Side-chain choices for a nanobody against a bacterial ABM domain protein

How does a nanobody hold on to a surface that mixes greasy side chains, charged groups and polar backbone? Burying nonpolar atoms is generally rewarding, but each polar group taken out of water needs a new partner. That is the problem at this site on a bacterial ABM domain-containing protein, where helical surface runs into a loop and a strand.

Target sequence: MSAPARPIVVVARWSVPASARAIVLALLPELQRQSLQEPGCLGYEVLHAPQALECIVLIERYRDSAAIEAHRSSTHYSSLVVERIVPLLSSRQVDLLETLD

Starting nanobody: QVQLQESGGGLVQPGGSLRLSCAASGFTGRLLRDSWVRQAPGEGREWVSFITRYDGDTYYADSVKGRFTIARDNVKNTLYLLMDSLKSDDTAVYYCAKRVLDPGFEIFDYWGQGTQVTVSS

Co-folded model of the target and the binder:
């Protein structure tokens, strides 16, 4: 039983050491592609800061909290994010946000 | 309850060597990464080296590359840092840290208490 949906925006900020940057960048296109194929994923943008190359920002949009749980339970999240990307990050910060009315 | 204990620190002359060890207990999640991080007096923490569980690849900060070697002994469940050609600016408290996927699917970093390394002439 679900409450009325309010779309959720996830902002993930990753810091990547220079020595691991190429590996992380190589994994992002497949992560984005498979995330956008999820029924509940409304957007998945991968951004970088030209003046701070260690910084990668993800802006993700989900229909509701169940869609976020489906994303985090997916094979591509486990194999790409948990197993390969997260071990390479020097730091990460994830914020769950909703739009203001 | 994860516990990490570093050992092997001490006083050493420039050009000397040390081997740090990190013993782990109480570990119930899945290891993703082992790390060494150091903190010099009055400074922030600086990552030194890490080794990824997935493929065993090793990574080093530029300041220690070629002088330090990270290694993991899976039989003893012990992480090592072999430090060669030590310089005075390597003086710091050295911490081991483990990035873990807990059974509740949360990702945490666990930290040890630290061991002092002092390089002085």
């Amino acid at each position: 039983m679900s409450a009325p949906a309010r779309p959720i925006v996830v902002v993930a900020r990753w810091s990547v050491p220079a020595s691991a940057r190429a590996i992380v960048l190589a994994l992002l296109p497949e992560l984005q592609r498979q995330s956008l194929q999820e029924p509940g994923c409304l957007g998945y943008e991968v951004l970088h800061a030209p003046q701070a190359l260690e910084c990668i920002v993800l802006i993700e949009r989900y229909r509701d909290s169940a869609a976020i749980e489906a994303h985090r339970s997916s094979t591509h999240y486990s194999s790409l994010v948990v197993e390969r990307i997260v071990p390479l990050l020097s730091s990460r910060q994830v914020d769950l946000l909703e739009t203001l009315d | 309850q994860v516990q990490l204990q570093e050992s092997g620190g001490g006083l050493v002359q420039p050009g000397g060597s040390l081997r740090l060890s990190c013993a782990a207990s109480g570990f119930t999640g899945r290891l993703l990464r082992d790390s060494w991080v150091r903190q010099a007096p009055g400074e922030g923490r600086e990552w030194v080296s890490f080794i990824t569980r997935y493929d065993g690849d090793t990574y080093y900060a530029d300041s220690v590359k070629g002088r330090f070697t990270i290694a993991r002994d899976n039989v003893k469940n012990t992480l090592y840092l072999l430090m060669d050609s030590l310089k005075s600016d390597d003086t710091a408290v050295y911490y081991c840290a483990k990035r873990v996927l807990d059974p509740g699917f949360e990702i945490f970093d666990y930290w040890g208490q630290g061991t002092q390394v002092t390089v002085s002439s």

The structures and binding effects described here are all inferred by computation, and none has been measured. Residues are numbered sequentially along each chain, without an antibody numbering scheme. Every replacement is in the nanobody, whose binding loops are CDR1, CDR2 and CDR3. Each mutant is made from, and compared with, the current lead, meaning the best design so far.

1. What happens when F105->L and F108->Y are made together in CDR3? In the starting design, F105 has no lasting contact with the target, and F108 only grazes target R92. Result: The pair is favored by the calculation and becomes the current lead. Neither new residue keeps a contact with the target, and the backbone of nanobody I107 loses its hydrogen bond to target R92. The contacts do not explain the gain, and neither replacement can be credited alone.

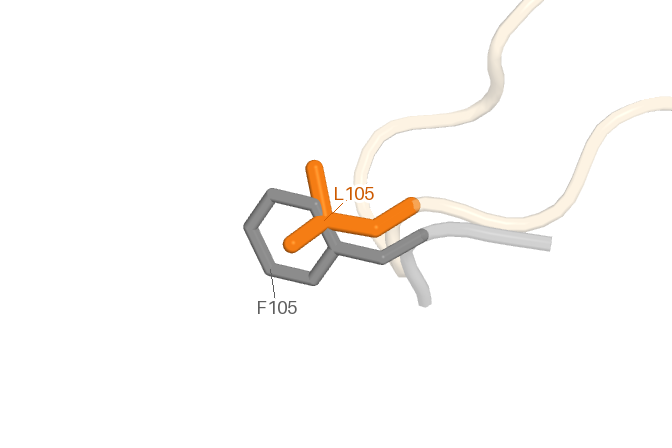
F105->L, with the old side chain in gray and the new in orange; target residues, blue in the close-ups, are here too distant to be drawn. The close-ups each come from a single predicted structure, whose polar contacts are dashed; the text goes by what most predictions agree on, which may be fewer bonds.

2. What does Y59->Q do in CDR2, where the tyrosine rests against target S19 and L88? Result: The calculation strongly disfavors this mutant and cannot place it reliably on the target. Glutamine can still form hydrogen bonds, so the likely loss is the broad ring, which suits a nonpolar neighbor such as leucine. Y59 stays.

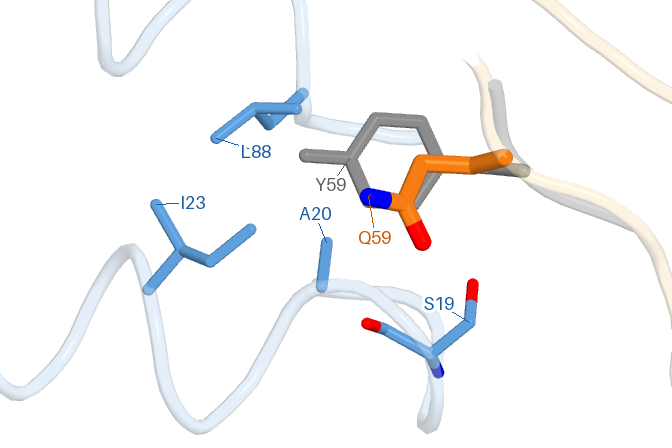
Y59->Q beside target S19, A20, I23 and L88.

3. Nanobody F50, also in CDR2, lies against the same target L88. How does F50->V fare? Result: It is strongly disfavored, and no dependable model of the complex emerges. Valine is hydrophobic too, but much shorter, and it probably cannot reach across the space that the ring fills.

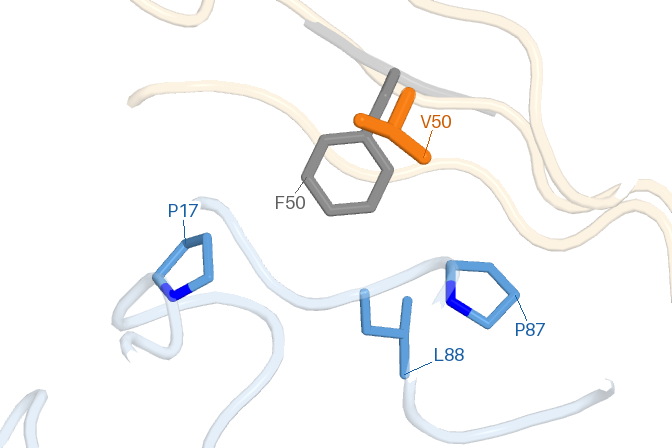
F50->V with target P17, P87 and L88.

4. In CDR1, L32 makes nonpolar contact with target V82. What follows from the larger side chain of L32->F? Result: The mutant is disfavored by a wide margin, and its position on the target is uncertain. A plausible reading is that the space beside target V82 accepts a leucine but cannot accommodate a rigid, flat ring.

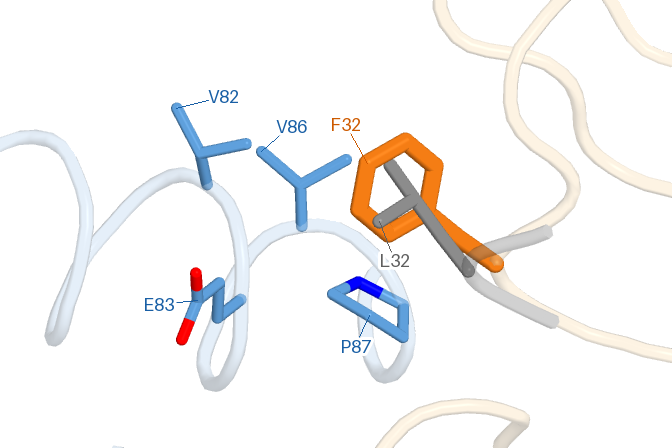
L32->F near target V82, E83, V86 and P87.

5. Nanobody R33, in CDR1, lies against target P87 and hydrogen bonds to the backbone of target P87 and L89. What is the effect of R33->N? Result: The calculation disfavors it and gives no trustworthy placement. Asparagine can donate hydrogen bonds, but it is probably too short to reach the backbone oxygens that arginine meets. The current lead keeps R33.

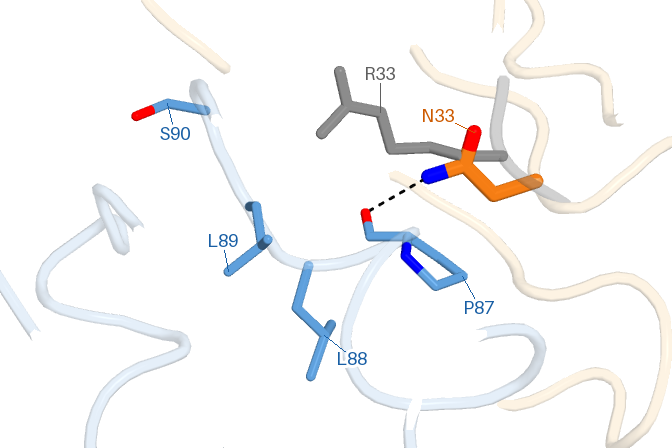
R33->N alongside target P87, L88, L89 and S90.

6. Nearby in CDR1, L31 makes no persistent contact with the target. What comes of exchanging it for its isomer, L31->I? Result: This replacement is favored and joins the current lead. I31 has no regular target partner either, but nanobody Y54, in CDR2, now leans on target E83. Branching closer to the backbone may adjust how the loops sit, which would make the benefit indirect.

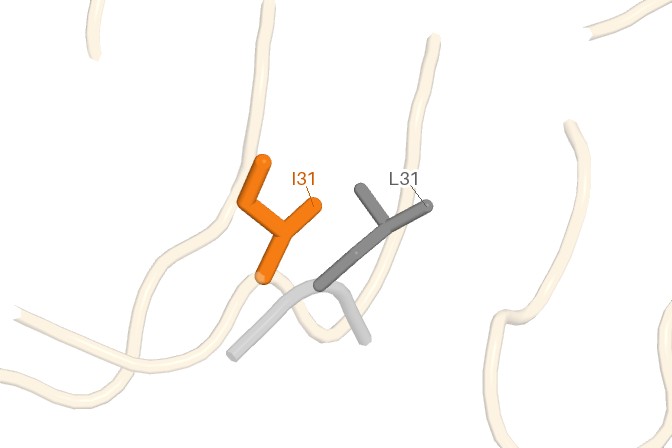
L31->I, with no target residue near enough to be shown.

7. Nanobody R30, in CDR1, forms a salt bridge with target E83. How does the uncharged R30->L compare? Result: It is heavily disfavored by the calculation. The salt bridge is gone, and L30 finds no stable contact in its place. Leucine has nothing to offer a carboxylate, so the lost charge pairing is the likely cost.

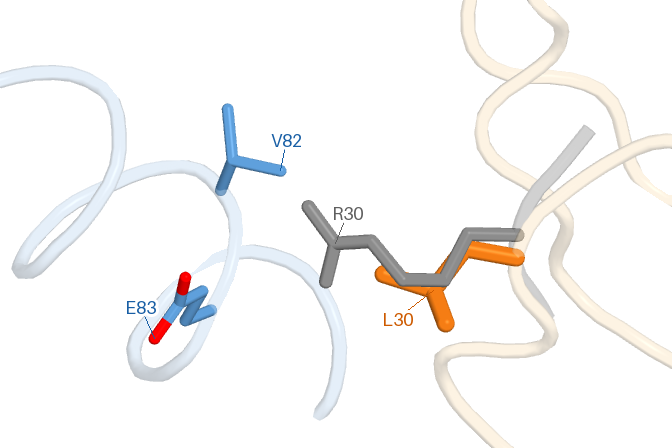
R30->L facing target V82 and E83.

8. Y108, in CDR3 of the current lead, has no sustained contact with the target. What does Y108->I change? Result: The mutant is neither favored nor disfavored, and Y108 is retained. I108 likewise stays clear of the target, which suggests that the modelled interface does not depend on a ring here.

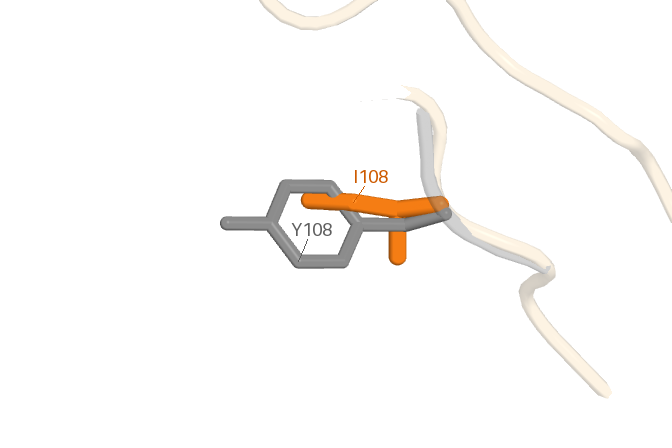
Y108->I, with no target residue within drawing range.

9. What if R33->W puts an indole where arginine touches target P87 and bonds to the backbone of target P87 and L89? Result: The calculation strongly disfavors the mutant and finds no convincing way to seat it. Tryptophan often stacks well on proline, but its bulky ring probably cannot present a hydrogen bond donor where the flexible arginine does.

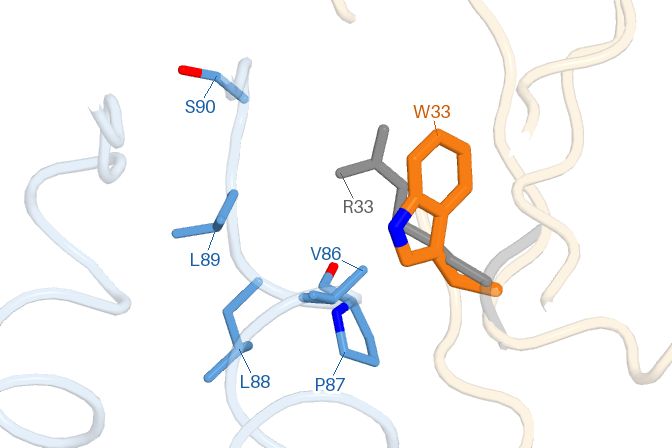
R33->W laid onto the earlier design's pose, with target V86, P87, L88, L89 and S90.

10. Tyrosine carries a hydroxyl at the tip of a smaller ring. How does R33->Y do at the same arginine contacts, target P87 and L89? Result: It too is strongly disfavored, with the bound arrangement left unresolved. A hydroxyl on a stiff ring seems a poor substitute for the guanidinium group, which can donate in several directions.

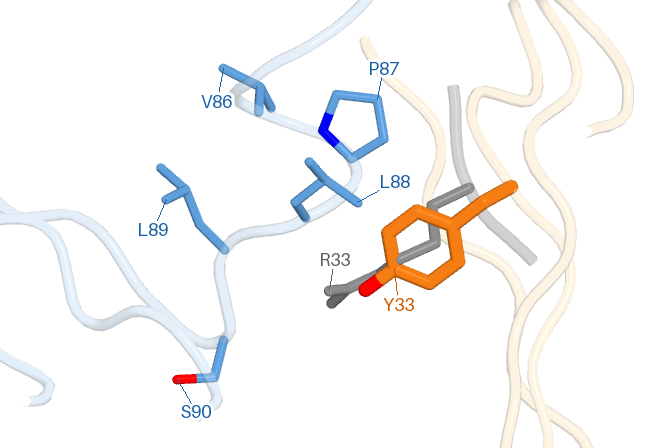
R33->Y next to the target stretch from V86 to S90.

11. What is the outcome of combining R33->I with Y59->N? The arginine engages target P87 and L89, while the tyrosine meets target S19 and L88. Result: The double mutant is disfavored by a large margin and cannot be positioned with confidence. Isoleucine has no side-chain donor and asparagine has no ring, so either could be responsible, and their effects cannot be separated.

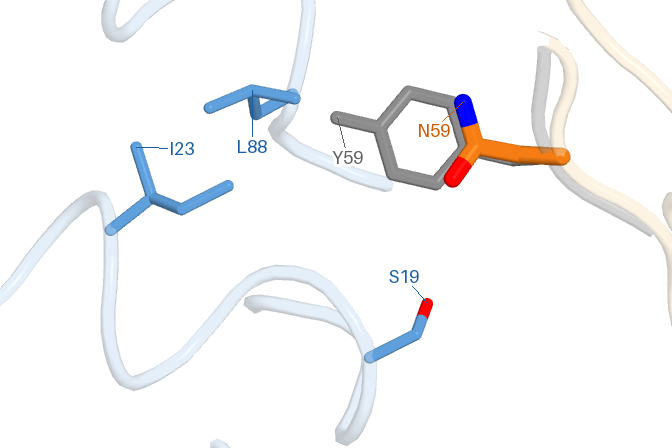
Y59->N laid onto the earlier design's pose, near target S19, I23 and L88.

12. How does R33->N fare now that the current lead carries I31? The arginine still rests on target P87 and bonds to the backbone of target P87 and L89. Result: This time the calculation disfavors it strongly, again without a reliable placement. The comparison is with a better design than before, but the likely shortcoming is the same lack of reach.

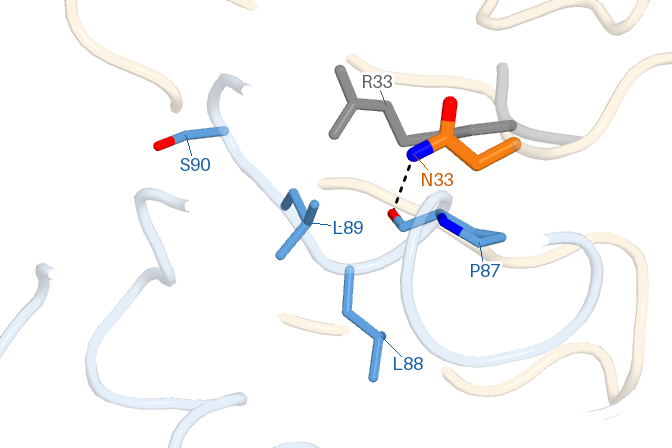
R33->N shown with target P87, L88, L89 and S90.

13. What happens when F50->E brings a charge to the position that sits against target L88? Result: The mutant is strongly disfavored, and the model settles on no clear binding geometry. A carboxylate beside leucine would give up water without gaining a partner. Taken with the valine mutant, this suggests that position 50 needs both size and nonpolar character.

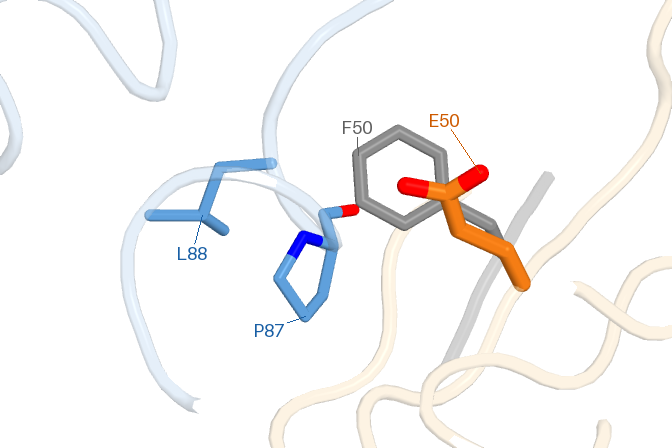
F50->E beside target P87 and L88.

14. Nanobody R30 pairs with target E83, and I107, in CDR3, touches target V86. What do R30->H and I107->Y do together? Result: The calculation disfavors the pair, and neither is kept. Y107 contacts target V86 and R92 and hydrogen bonds to the backbone of the latter, but H30 only brushes target E83, and nanobody L32 loses its contact with target V82. The losses in CDR1 may outweigh the added contacts in CDR3, though Y107 is not tested alone.

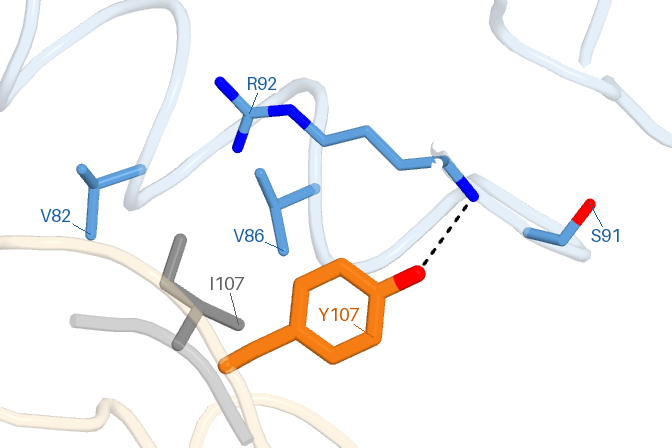
I107->Y among target V82, V86, S91 and R92.

15. What about R33->F together with T52->V? R33 bonds to the backbone of target P87 and L89, and T52, in CDR2, nestles against target P87 and L88. Result: This mutant is heavily disfavored and yields no credible complex. Loss of the arginine could be enough to account for that, given the other mutants at position 33, so the effect of valine at 52 remains unknown.

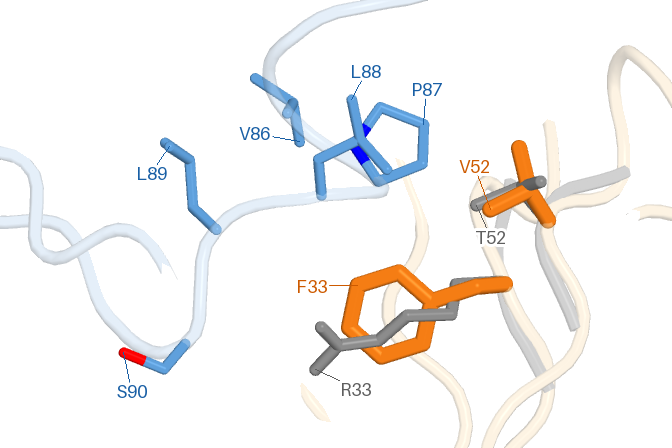
R33->F and T52->V laid onto the earlier design's pose, with target V86 through S90.

16. With R33 left in place, how does T52->W affect the spot where threonine meets target P87 and L88? Result: The calculation strongly disfavors it, and where the nanobody would sit is unclear. The small threonine already reaches the target, so an indole probably crowds this part of the interface.

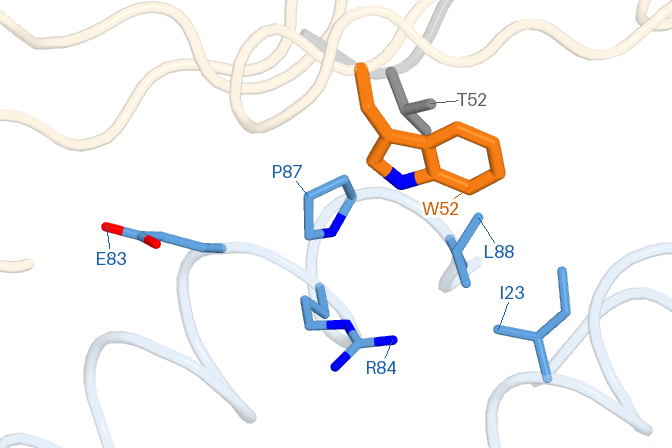
T52->W with target I23, E83, R84, P87 and L88.

17. In CDR3, L101 lies against target V82. What follows from shortening it with L101->V? Result: The mutant is favored by the calculation and becomes the current lead. V101 touches the same target V82, so its contacts offer no clear explanation. The smaller, less flexible side chain may simply fit the space with less strain.

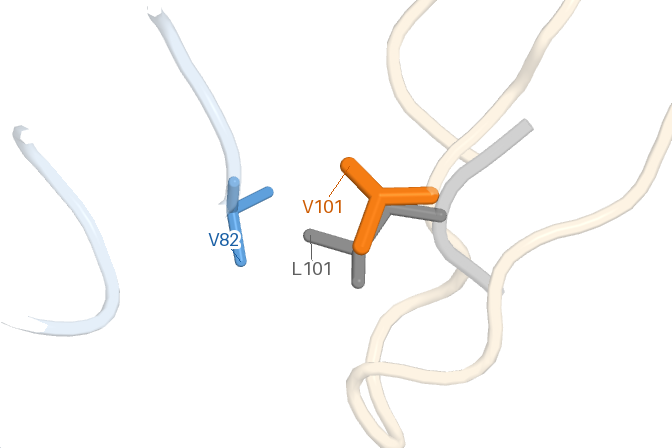
L101->V next to target V82.

18. In the current lead, L32 contacts target V82, E83 and P87, and V101 also meets target V82. How do L32->Y and V101->A, one larger and one smaller, work out together? Result: They are strongly disfavored, with no well-defined bound position. The tyrosine may crowd the site, as proposed for phenylalanine at 32, and alanine may be too short to reach the target. This mutant cannot tell those effects apart.

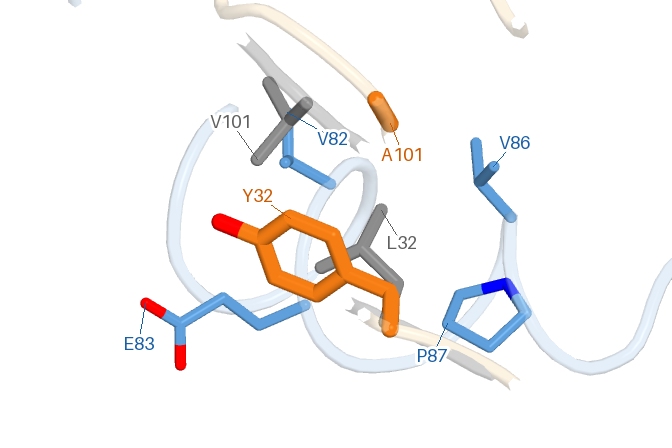
L32->Y and V101->A around target V82, E83, V86 and P87.

19. Nanobody Y108 still has no regular partner on the target. What does the small, polar Y108->S do? Result: The calculation shows no real preference, and the current lead stands. S108 makes no lasting target contact either. Tyrosine, isoleucine and serine fare about equally, as would be expected of a position outside the interface.

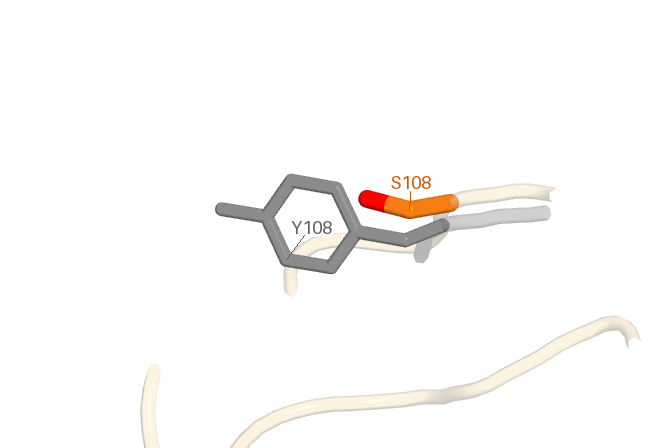
Y108->S, with no target residue close enough to appear.

The best design overall is mutant 17, which carries L31->I, L101->V, F105->L and F108->Y. The calculation strongly favors it over the starting nanobody, and its interface is predicted with moderate confidence.

Final nanobody: QVQLQESGGGLVQPGGSLRLSCAASGFTGRILRDSWVRQAPGEGREWVSFITRYDGDTYYADSVKGRFTIARDNVKNTLYLLMDSLKSDDTAVYYCAKRVVDPGLEIYDYWGQGTQVTVSS

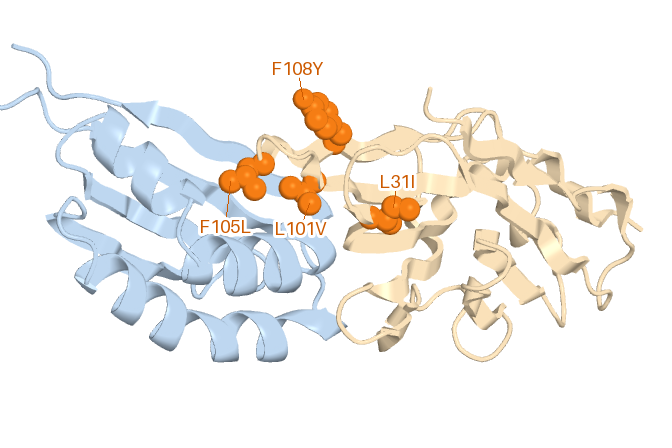
The whole final complex, with the target in pale blue, the nanobody in pale orange and the side chains that differ from the start as orange spheres.

What, then, does this target want from a binder? For its polar groups, the predictions favor arginine: nanobody R30 to pair with target E83, and nanobody R33 to reach the backbone of target P87 and L89. Nanobody R99 makes similar modelled bonds to the backbone of target V86 and L89, although no mutant tests it.

For the nonpolar surface, the predictions favor side chains of matching size. Around target P87 and L88, that means the nanobody rings F50 and Y59 with a small T52, and in the final model Y59 also covers target S19, A20 and I23. Target V82 is best served by the aliphatic nanobody residues L32 and V101. Nanobody I107 on target V86, and Y54 on target E83 and R84, complete the interface, though neither is varied alone. Away from direct contact, isoleucine is favored over leucine at nanobody position 31, and position 108 tolerates quite different side chains.

The predictions argue against giving up the arginine at nanobody position 30 or 33, trading the rings at 50 and 59 for smaller or more polar groups, and putting bulky aromatics at 32 or 52.